# Designing a minibinder for the serine/threonine-protein kinase RsbW

Target, RsbW from Eubacteriales: MSEVIKMQFPAKREYIKAIRLAVSGIACNIDYNIDEIEDLKACVAEACILFLCRQASDGLEITLGCDDAIRVSVRGTGNMKMCEECTDCTGFSEEISRLMIESLSDDADFHEENGVLQEVTFSKKPMVQ

Starting binder: GKTLSELLEAKIDFLRQLSKKDISETDREFLEMFAKASSPEELVEVFREKYRAAGDGDEDILDFKEIIEEALN

In silico complex, binder last:
């Protein structure tokens, strides 16, 4: 039976550590090895970062679908602004975030509406060892 | 891609900007790995290893990215 866990945070960099620790703690209930958990933690951090700078949201909603694997969803919530003073003026951070999530997870989806990112989802299938 | 090519071109100026900053020895090692990366797979490994080295402190990844972004501008 799958379970769903929802968490809501202010969209601030200081909460990424708590989000990573929550994912780590929940993933320990599933048969992931250490490297898989570290990759999941990196992916969720990069997904959150997509909503902190160039696309600055008020909040972050993280949804974990849990069964024999974890499916992660990250959405920006509240008001969203395109930040002119964002340090990611070149798009470097966004490109790294997308590359990391696509490379370290088994599937990734970046849902956009009118060119604006709405939701990032990804999953990782544990190895049976 | 064209975006990766633009990133690689910026690395010459990146190395010049690094020499002007007060950067920790650990971060300098990762920034040198970044400067040497020549493929998407190598870039992923730089950041993957940076996350692994940071342990609980994921704020280091944002500071790391800010150093790179400032050097690219």

Every structure and every shift in binding described here comes from computation, not from experiment.

## D58S, I61L and I68H

What happens when the binder's fourth helix takes D58S, I61L and I68H together? The design underperforms badly in silico, and the starting binder remains the parent sequence.

Binder Asp58 rests against target Ile16 and Lys17 and hydrogen-bonds to the Lys17 backbone, whereas Ser58 only grazes Lys17. Binder position 61 has little contact to lose, and His68 meets target Phe92 as Ile68 does. Either the shorter serine or a polar histidine against that hydrophobic ring could be costly.

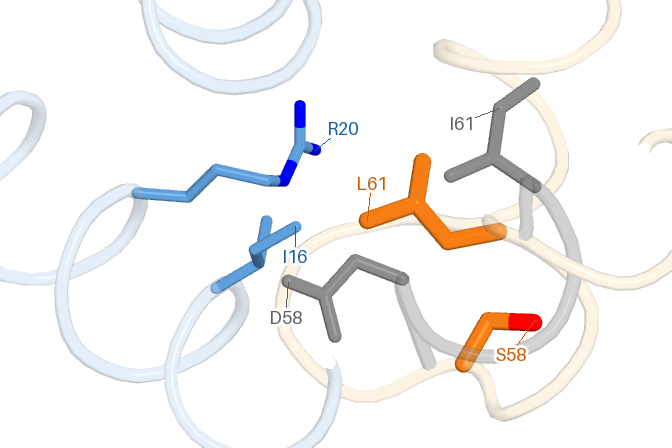
D58S and I61L near target Ile16 and Arg20, with the old binder laid onto the new pose; old side chains are gray, new ones orange and target residues blue. Throughout, dashed lines are the polar contacts of just the one model drawn; the text counts only contacts that most of the models share.

## K2P, S38E and K65R

Do K2P and S38E in the binder's loops, with K65R in helix 4, make a difference? Predicted binding is about the same, so the parent sequence stays.

Neither loop position holds a contact with the target. Binder Arg65 preserves the lysine's salt bridge to target Glu46 and its contact with Ile96, though the hydrogen bond to Ser97 goes. Either positive side chain appears to suit this acidic spot.

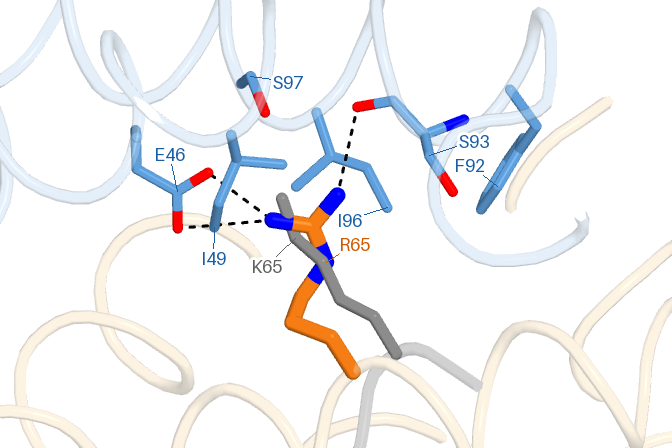
K65R among target Glu46, Ser93, Ile96 and Ser97.

## D56F

How does the binder respond to the loop substitution D56F? It becomes a far poorer predicted binder, and the substitution is dropped.

Binder Asp56 lies against target Lys17. With phenylalanine there, the complex cannot be modelled reliably, leaving no new contacts to read. A small acidic residue plausibly suits the positive lysine better than a bulky ring does.

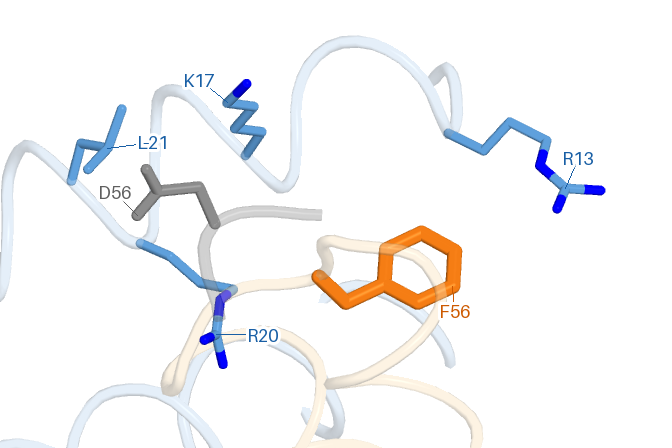
D56F laid onto the earlier design's pose, near target Arg13, Lys17, Arg20 and Leu21.

## E59K, L62Y and L72F

What follows from E59K, L62Y and L72F, all in binder helix 4? In silico this design falls far below the parent sequence, which is retained.

The backbone hydrogen bond from binder position 59 to target Arg13 disappears, and Phe72 lacks the contact Leu72 makes with target Phe92. Binder Tyr62 still touches target Arg13 and Ile49, but Asp58 loses contacts with target Ile16 and Lys17. Both ends of the helix seem disturbed, and no single substitution can be blamed.

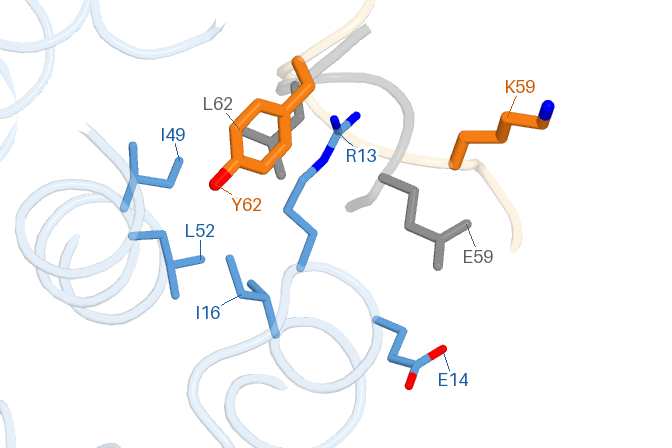
L62Y and E59K beside target Arg13, Glu14, Ile16 and Ile49.

## T3S, E41K and F47Y

Where do T3S in a loop and E41K and F47Y in helix 3 leave the binder? It is roughly level with the parent sequence in silico, and the design is not adopted.

Binder Ser3 and Lys41 make no lasting target contact. Tyr47 keeps the phenylalanine's contacts with target Ile96 and Met100 but leaves Phe92. Meanwhile binder Glu69 gains hydrogen bonds to target Thr87 and Ser93, and binder Lys65 loses contacts, so gains and losses may cancel.

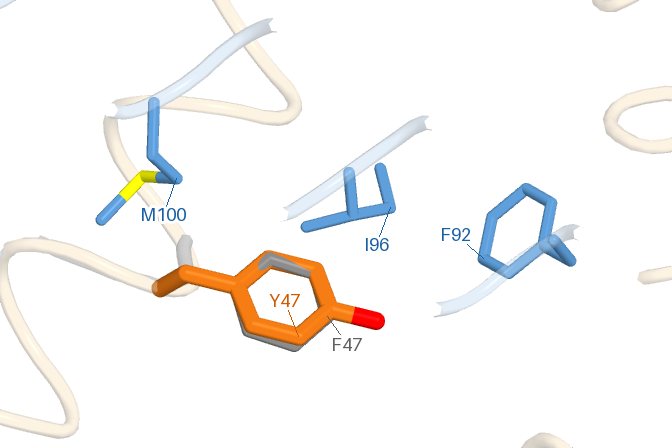
F47Y with target Phe92, Ile96 and Met100.

## D58E

Does it matter if D58E lengthens this acidic side chain in binder helix 4? Computed binding hardly moves, and the parent sequence keeps its aspartate.

Binder Glu58 still touches target Ile16 but gives up the packing and hydrogen bond with Lys17. That bond therefore looks dispensable.

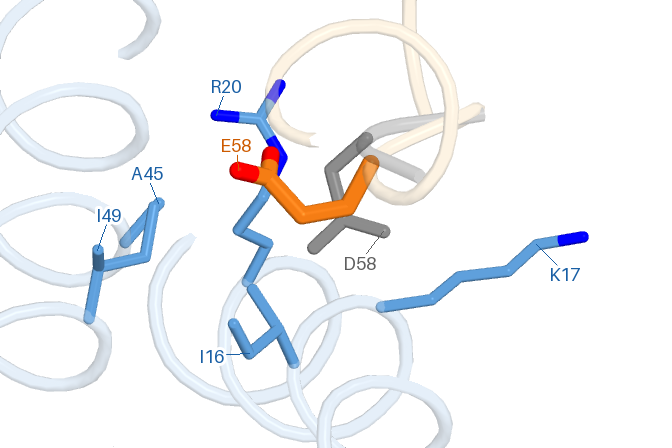
D58E near target Ile16, Lys17 and Arg20.

## R48E

What does the charge reversal R48E do in binder helix 3? The result is a much poorer predicted binder, and it is discarded.

Binder Arg48 forms a salt bridge with target Asp39 and leans on Leu104. The glutamate version yields no trustworthy bound structure. The likely cause is that attraction to Asp39 turns into repulsion on an acidic stretch of the target.

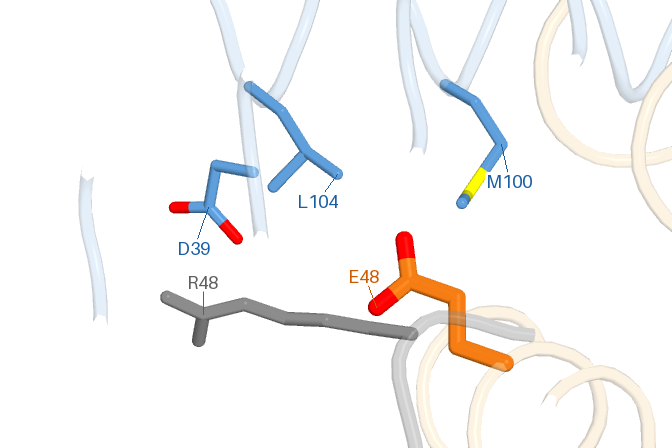
R48E superimposed on the earlier design's pose, with target Asp39, Met100 and Leu104.

## T3S, F47Y and D58W

How do T3S and F47Y fare alongside D58W in helix 4? This design outperforms the parent sequence in silico and replaces it, carrying all three substitutions forward.

Binder Trp58 keeps contact with target Ile16 and Lys17 and extends to Arg20 and Ala45. Its broad ring can cover both hydrophobic groups and the carbon stems of basic side chains. The backbone of binder Asp56 gains a hydrogen bond to target Lys17, while backbone bonds to target Arg20 and Arg13 are lost.

Binder Ser3 again sits clear, and Tyr47 again meets target Ile96 and Met100. Since those substitutions make little difference alongside E41K, D58W is the likeliest contributor, though it is not tested alone.

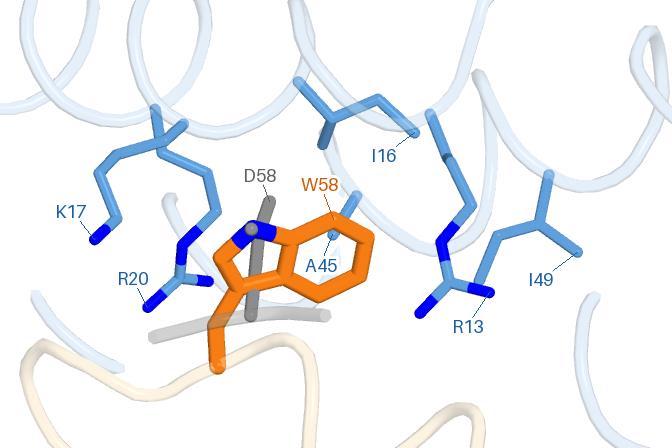
D58W among target Ile16, Lys17, Arg20 and Ala45.

## L4P

Is the loop near the binder's N-terminus sensitive to L4P? The prediction is essentially unchanged, and Leu4 stays.

Binder Leu4 touches target Phe92 in the parent sequence, while Pro4 has no stable partner. Other binder residues also meet that ring, which may make this contact expendable.

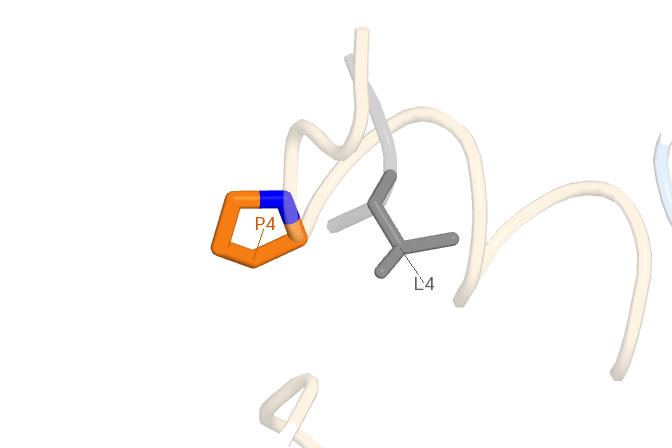
L4P with the old binder laid onto the new pose and no target residue close enough to draw.

## L7Q, I61F and E69M

What comes of combining L7Q in a loop with I61F and E69M in helix 4? The design underperforms by a wide margin in silico and is set aside.

Binder positions 7 and 61 only skim the target before and after. Met69 gains contact with target Phe92 but loses the glutamate's hydrogen bond to the Ser93 backbone, and binder Ile68 comes away from Phe92. Those losses may matter, although the three substitutions cannot be separated.

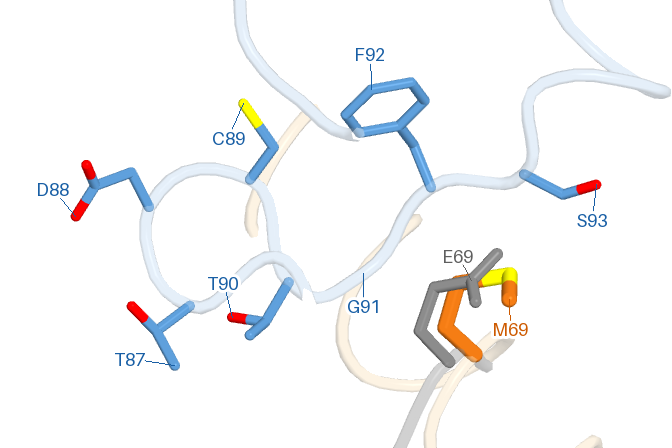
E69M beside the target stretch from Thr87 to Ser93.

## L4Q, L7Y and V44D

And if the loop substitutions L4Q and L7Y accompany V44D in helix 3? Predicted binding is far poorer, so none is kept.

In the parent sequence, binder Val44 nestles among target Leu99, Met100, Ser103 and Leu104, while binder Leu4 and, faintly, Leu7 touch target Phe92. No dependable placement emerges for the new design. Burying a charge in the valine's largely hydrophobic site is a plausible cause, but the loop changes may contribute.

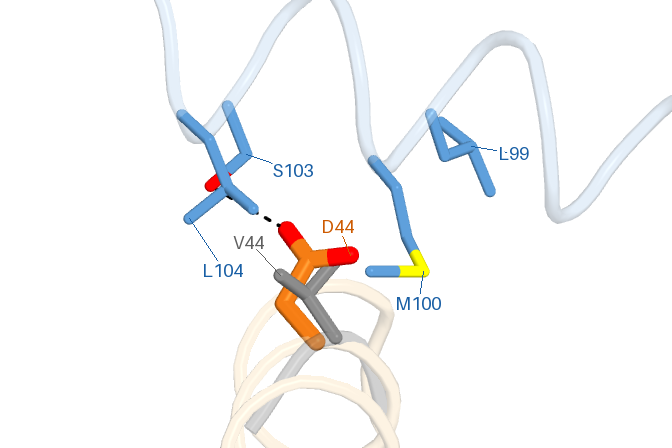
V44D with target Leu99, Met100, Ser103 and Leu104.

## F34I, E66S and E69D

What is the effect of F34I in helix 2 with E66S and E69D in helix 4? They give a poorer predicted binder, and the parent sequence stands.

Binder Phe34 reaches target Phe92, but Ile34 does not. Binder Asp69 merely brushes target Cys89 and Ser93, without the glutamate's hydrogen bond, and position 66 has no persistent contact in either design. Shorter reach at 34, 69 or both could explain the decline.

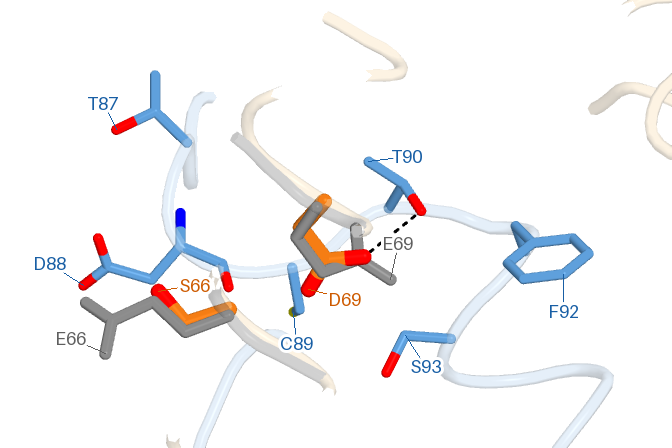
E69D and E66S with target Thr87, Cys89, Phe92 and Ser93.

## L4K

Does placing a charge in the binder's first loop through L4K change anything? The design performs much like the parent sequence in silico and is not taken forward.

Binder Lys4 loses the leucine's contact with target Phe92, while binder Glu69 picks up a hydrogen bond to target Thr87. As with proline, position 4 appears tolerant.

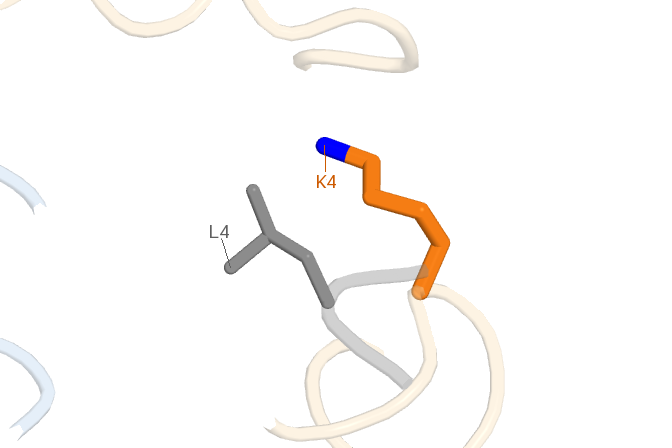
L4K with the old binder overlaid on the new pose and no target residue within drawing range.

## W58Y

How does exchanging aromatic rings through W58Y play out in binder helix 4? Tyrosine underperforms tryptophan in silico, so Trp58 remains.

Binder Tyr58 holds on to target Ile16, Lys17 and Arg20 but misses Ala45. Elsewhere, binder Tyr51 regains contact with target Arg20, and binder Glu66 forms a salt bridge with target Arg13. The hydroxyl-bearing ring may fit this site less well, though the contacts alone do not settle why.

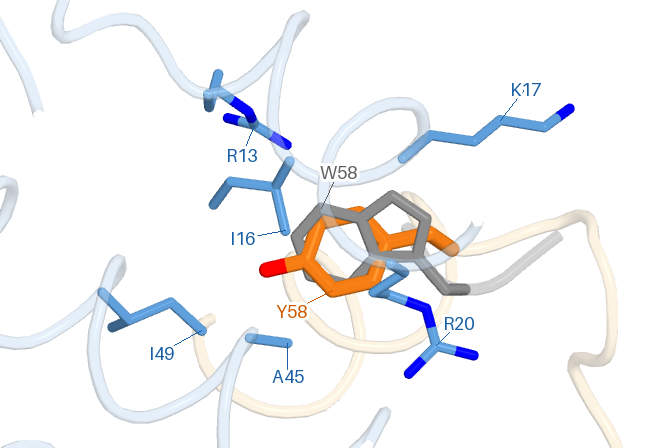
W58Y near target Ile16, Lys17, Arg20 and Ala45.

## G57R

What about G57R, in the loop just before binder helix 4? It makes a better predicted binder and becomes the parent sequence.

Neither Gly57 nor Arg57 steadily touches the target, so direct contacts do not explain the gain. Binder Tyr51 now meets target Arg20, and binder Glu69 packs against and hydrogen-bonds to target Thr87. Replacing a flexible glycine might steady the loop and adjust how the helices sit.

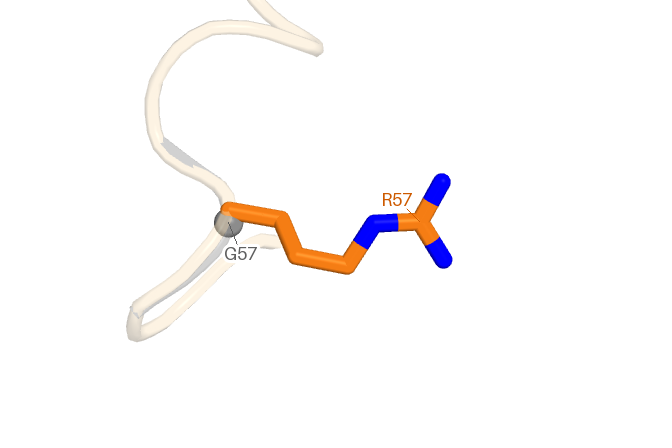
G57R, with no target residue near enough to be shown.

## V44F, D56L and L72F

Where does the binder stand after V44F in helix 3, D56L in a loop and L72F in helix 4? It underperforms severely in silico, leaving the parent sequence in place.

Before the change, binder Val44 sits by target Leu99, Met100 and Leu104, the backbone of binder Asp56 bonds to target Lys17, and binder Leu72 touches target Phe92. Afterward, the bound arrangement is too uncertain to interpret. Crowding by the larger rings is one possibility, and losing the loop's aspartate is another.

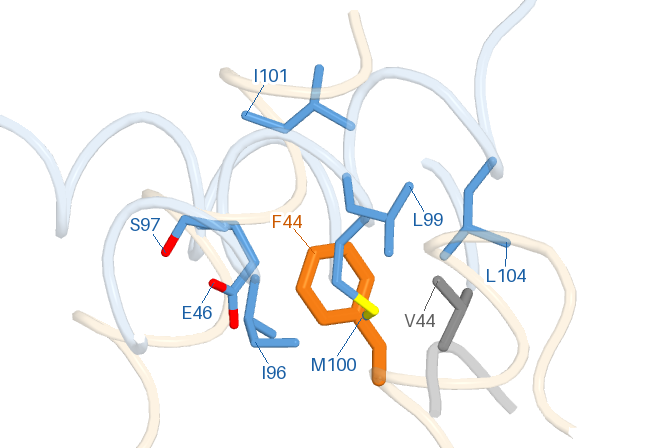
V44F placed on the earlier design's pose, among target Ile96, Leu99, Met100 and Leu104.

## W58V

What happens when W58V puts a small, branched side chain in binder helix 4? Predicted binding is about equal, and the parent sequence keeps Trp58.

Binder Val58 contacts target Ile16 and Lys17 without reaching Arg20 or Ala45. The backbone of binder Gly55 regains its hydrogen bond to target Arg20, which may compensate, and binder Asp56 trades its bond to target Lys17 for packing. With Arg57 present, a large ring appears unnecessary.

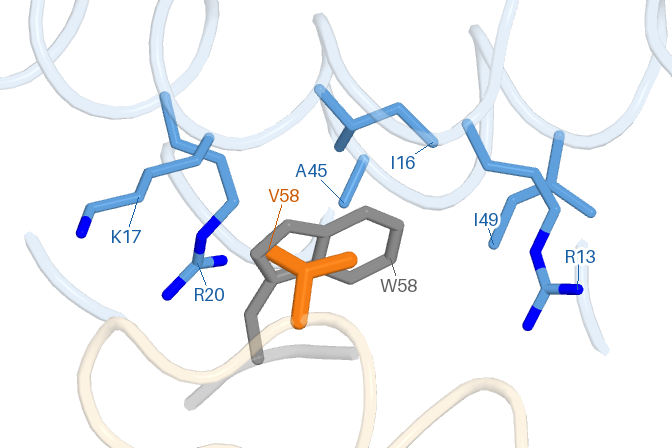
W58V with target Ile16, Lys17, Arg20 and Ala45.

## The resulting binder

The best design overall carries T3S, F47Y, G57R and D58W: GKSLSELLEAKIDFLRQLSKKDISETDREFLEMFAKASSPEELVEVYREKYRAAGDRWEDILDFKEIIEEALN

It outperforms the starting binder in silico, and its interface is modelled with confidence.

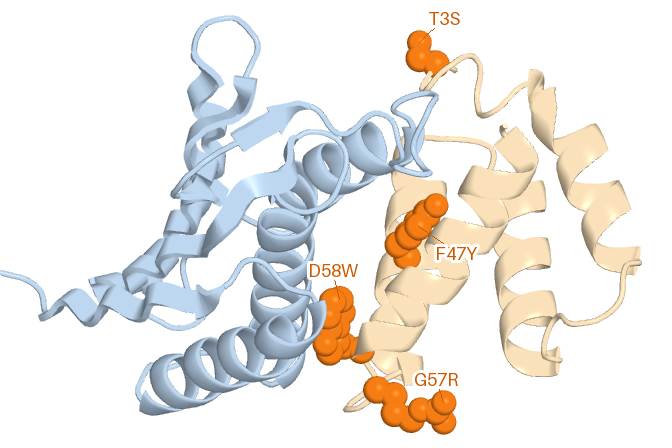
The whole final complex, with the target pale blue, the binder pale orange and side chains that differ from the start as orange spheres.

## What RsbW wants from a binder

Along binder helix 3, the predictions favor a compact hydrophobic Val44 against target Leu99, Met100 and Leu104, and phenylalanine or tyrosine at 47 against target Ile96 and Met100. Positive binder residues answer the target's acids: Arg48 pairs with Asp39, and lysine or arginine at 65 pairs with Glu46. Binder Tyr51 and Arg52 also engage these acids, though neither is varied.

At the start of binder helix 4, the predictions favor arginine over glycine at 57, followed by tryptophan against target Ile16 and Lys17. Valine does about as well beside Arg57, while tyrosine, tried beside Gly57, does less well. Binder Phe34, Ile68 and Leu72 give target Phe92 hydrophobic company, and binder Glu69 hydrogen-bonds to target Thr87 and Ser93, although these positions are changed only in combinations.

The predictions argue against glutamate at binder position 48 and phenylalanine at 56. Less directly, they disfavor aspartate or phenylalanine at 44, phenylalanine at 72, and replacements at 69 that give up its hydrogen bonding.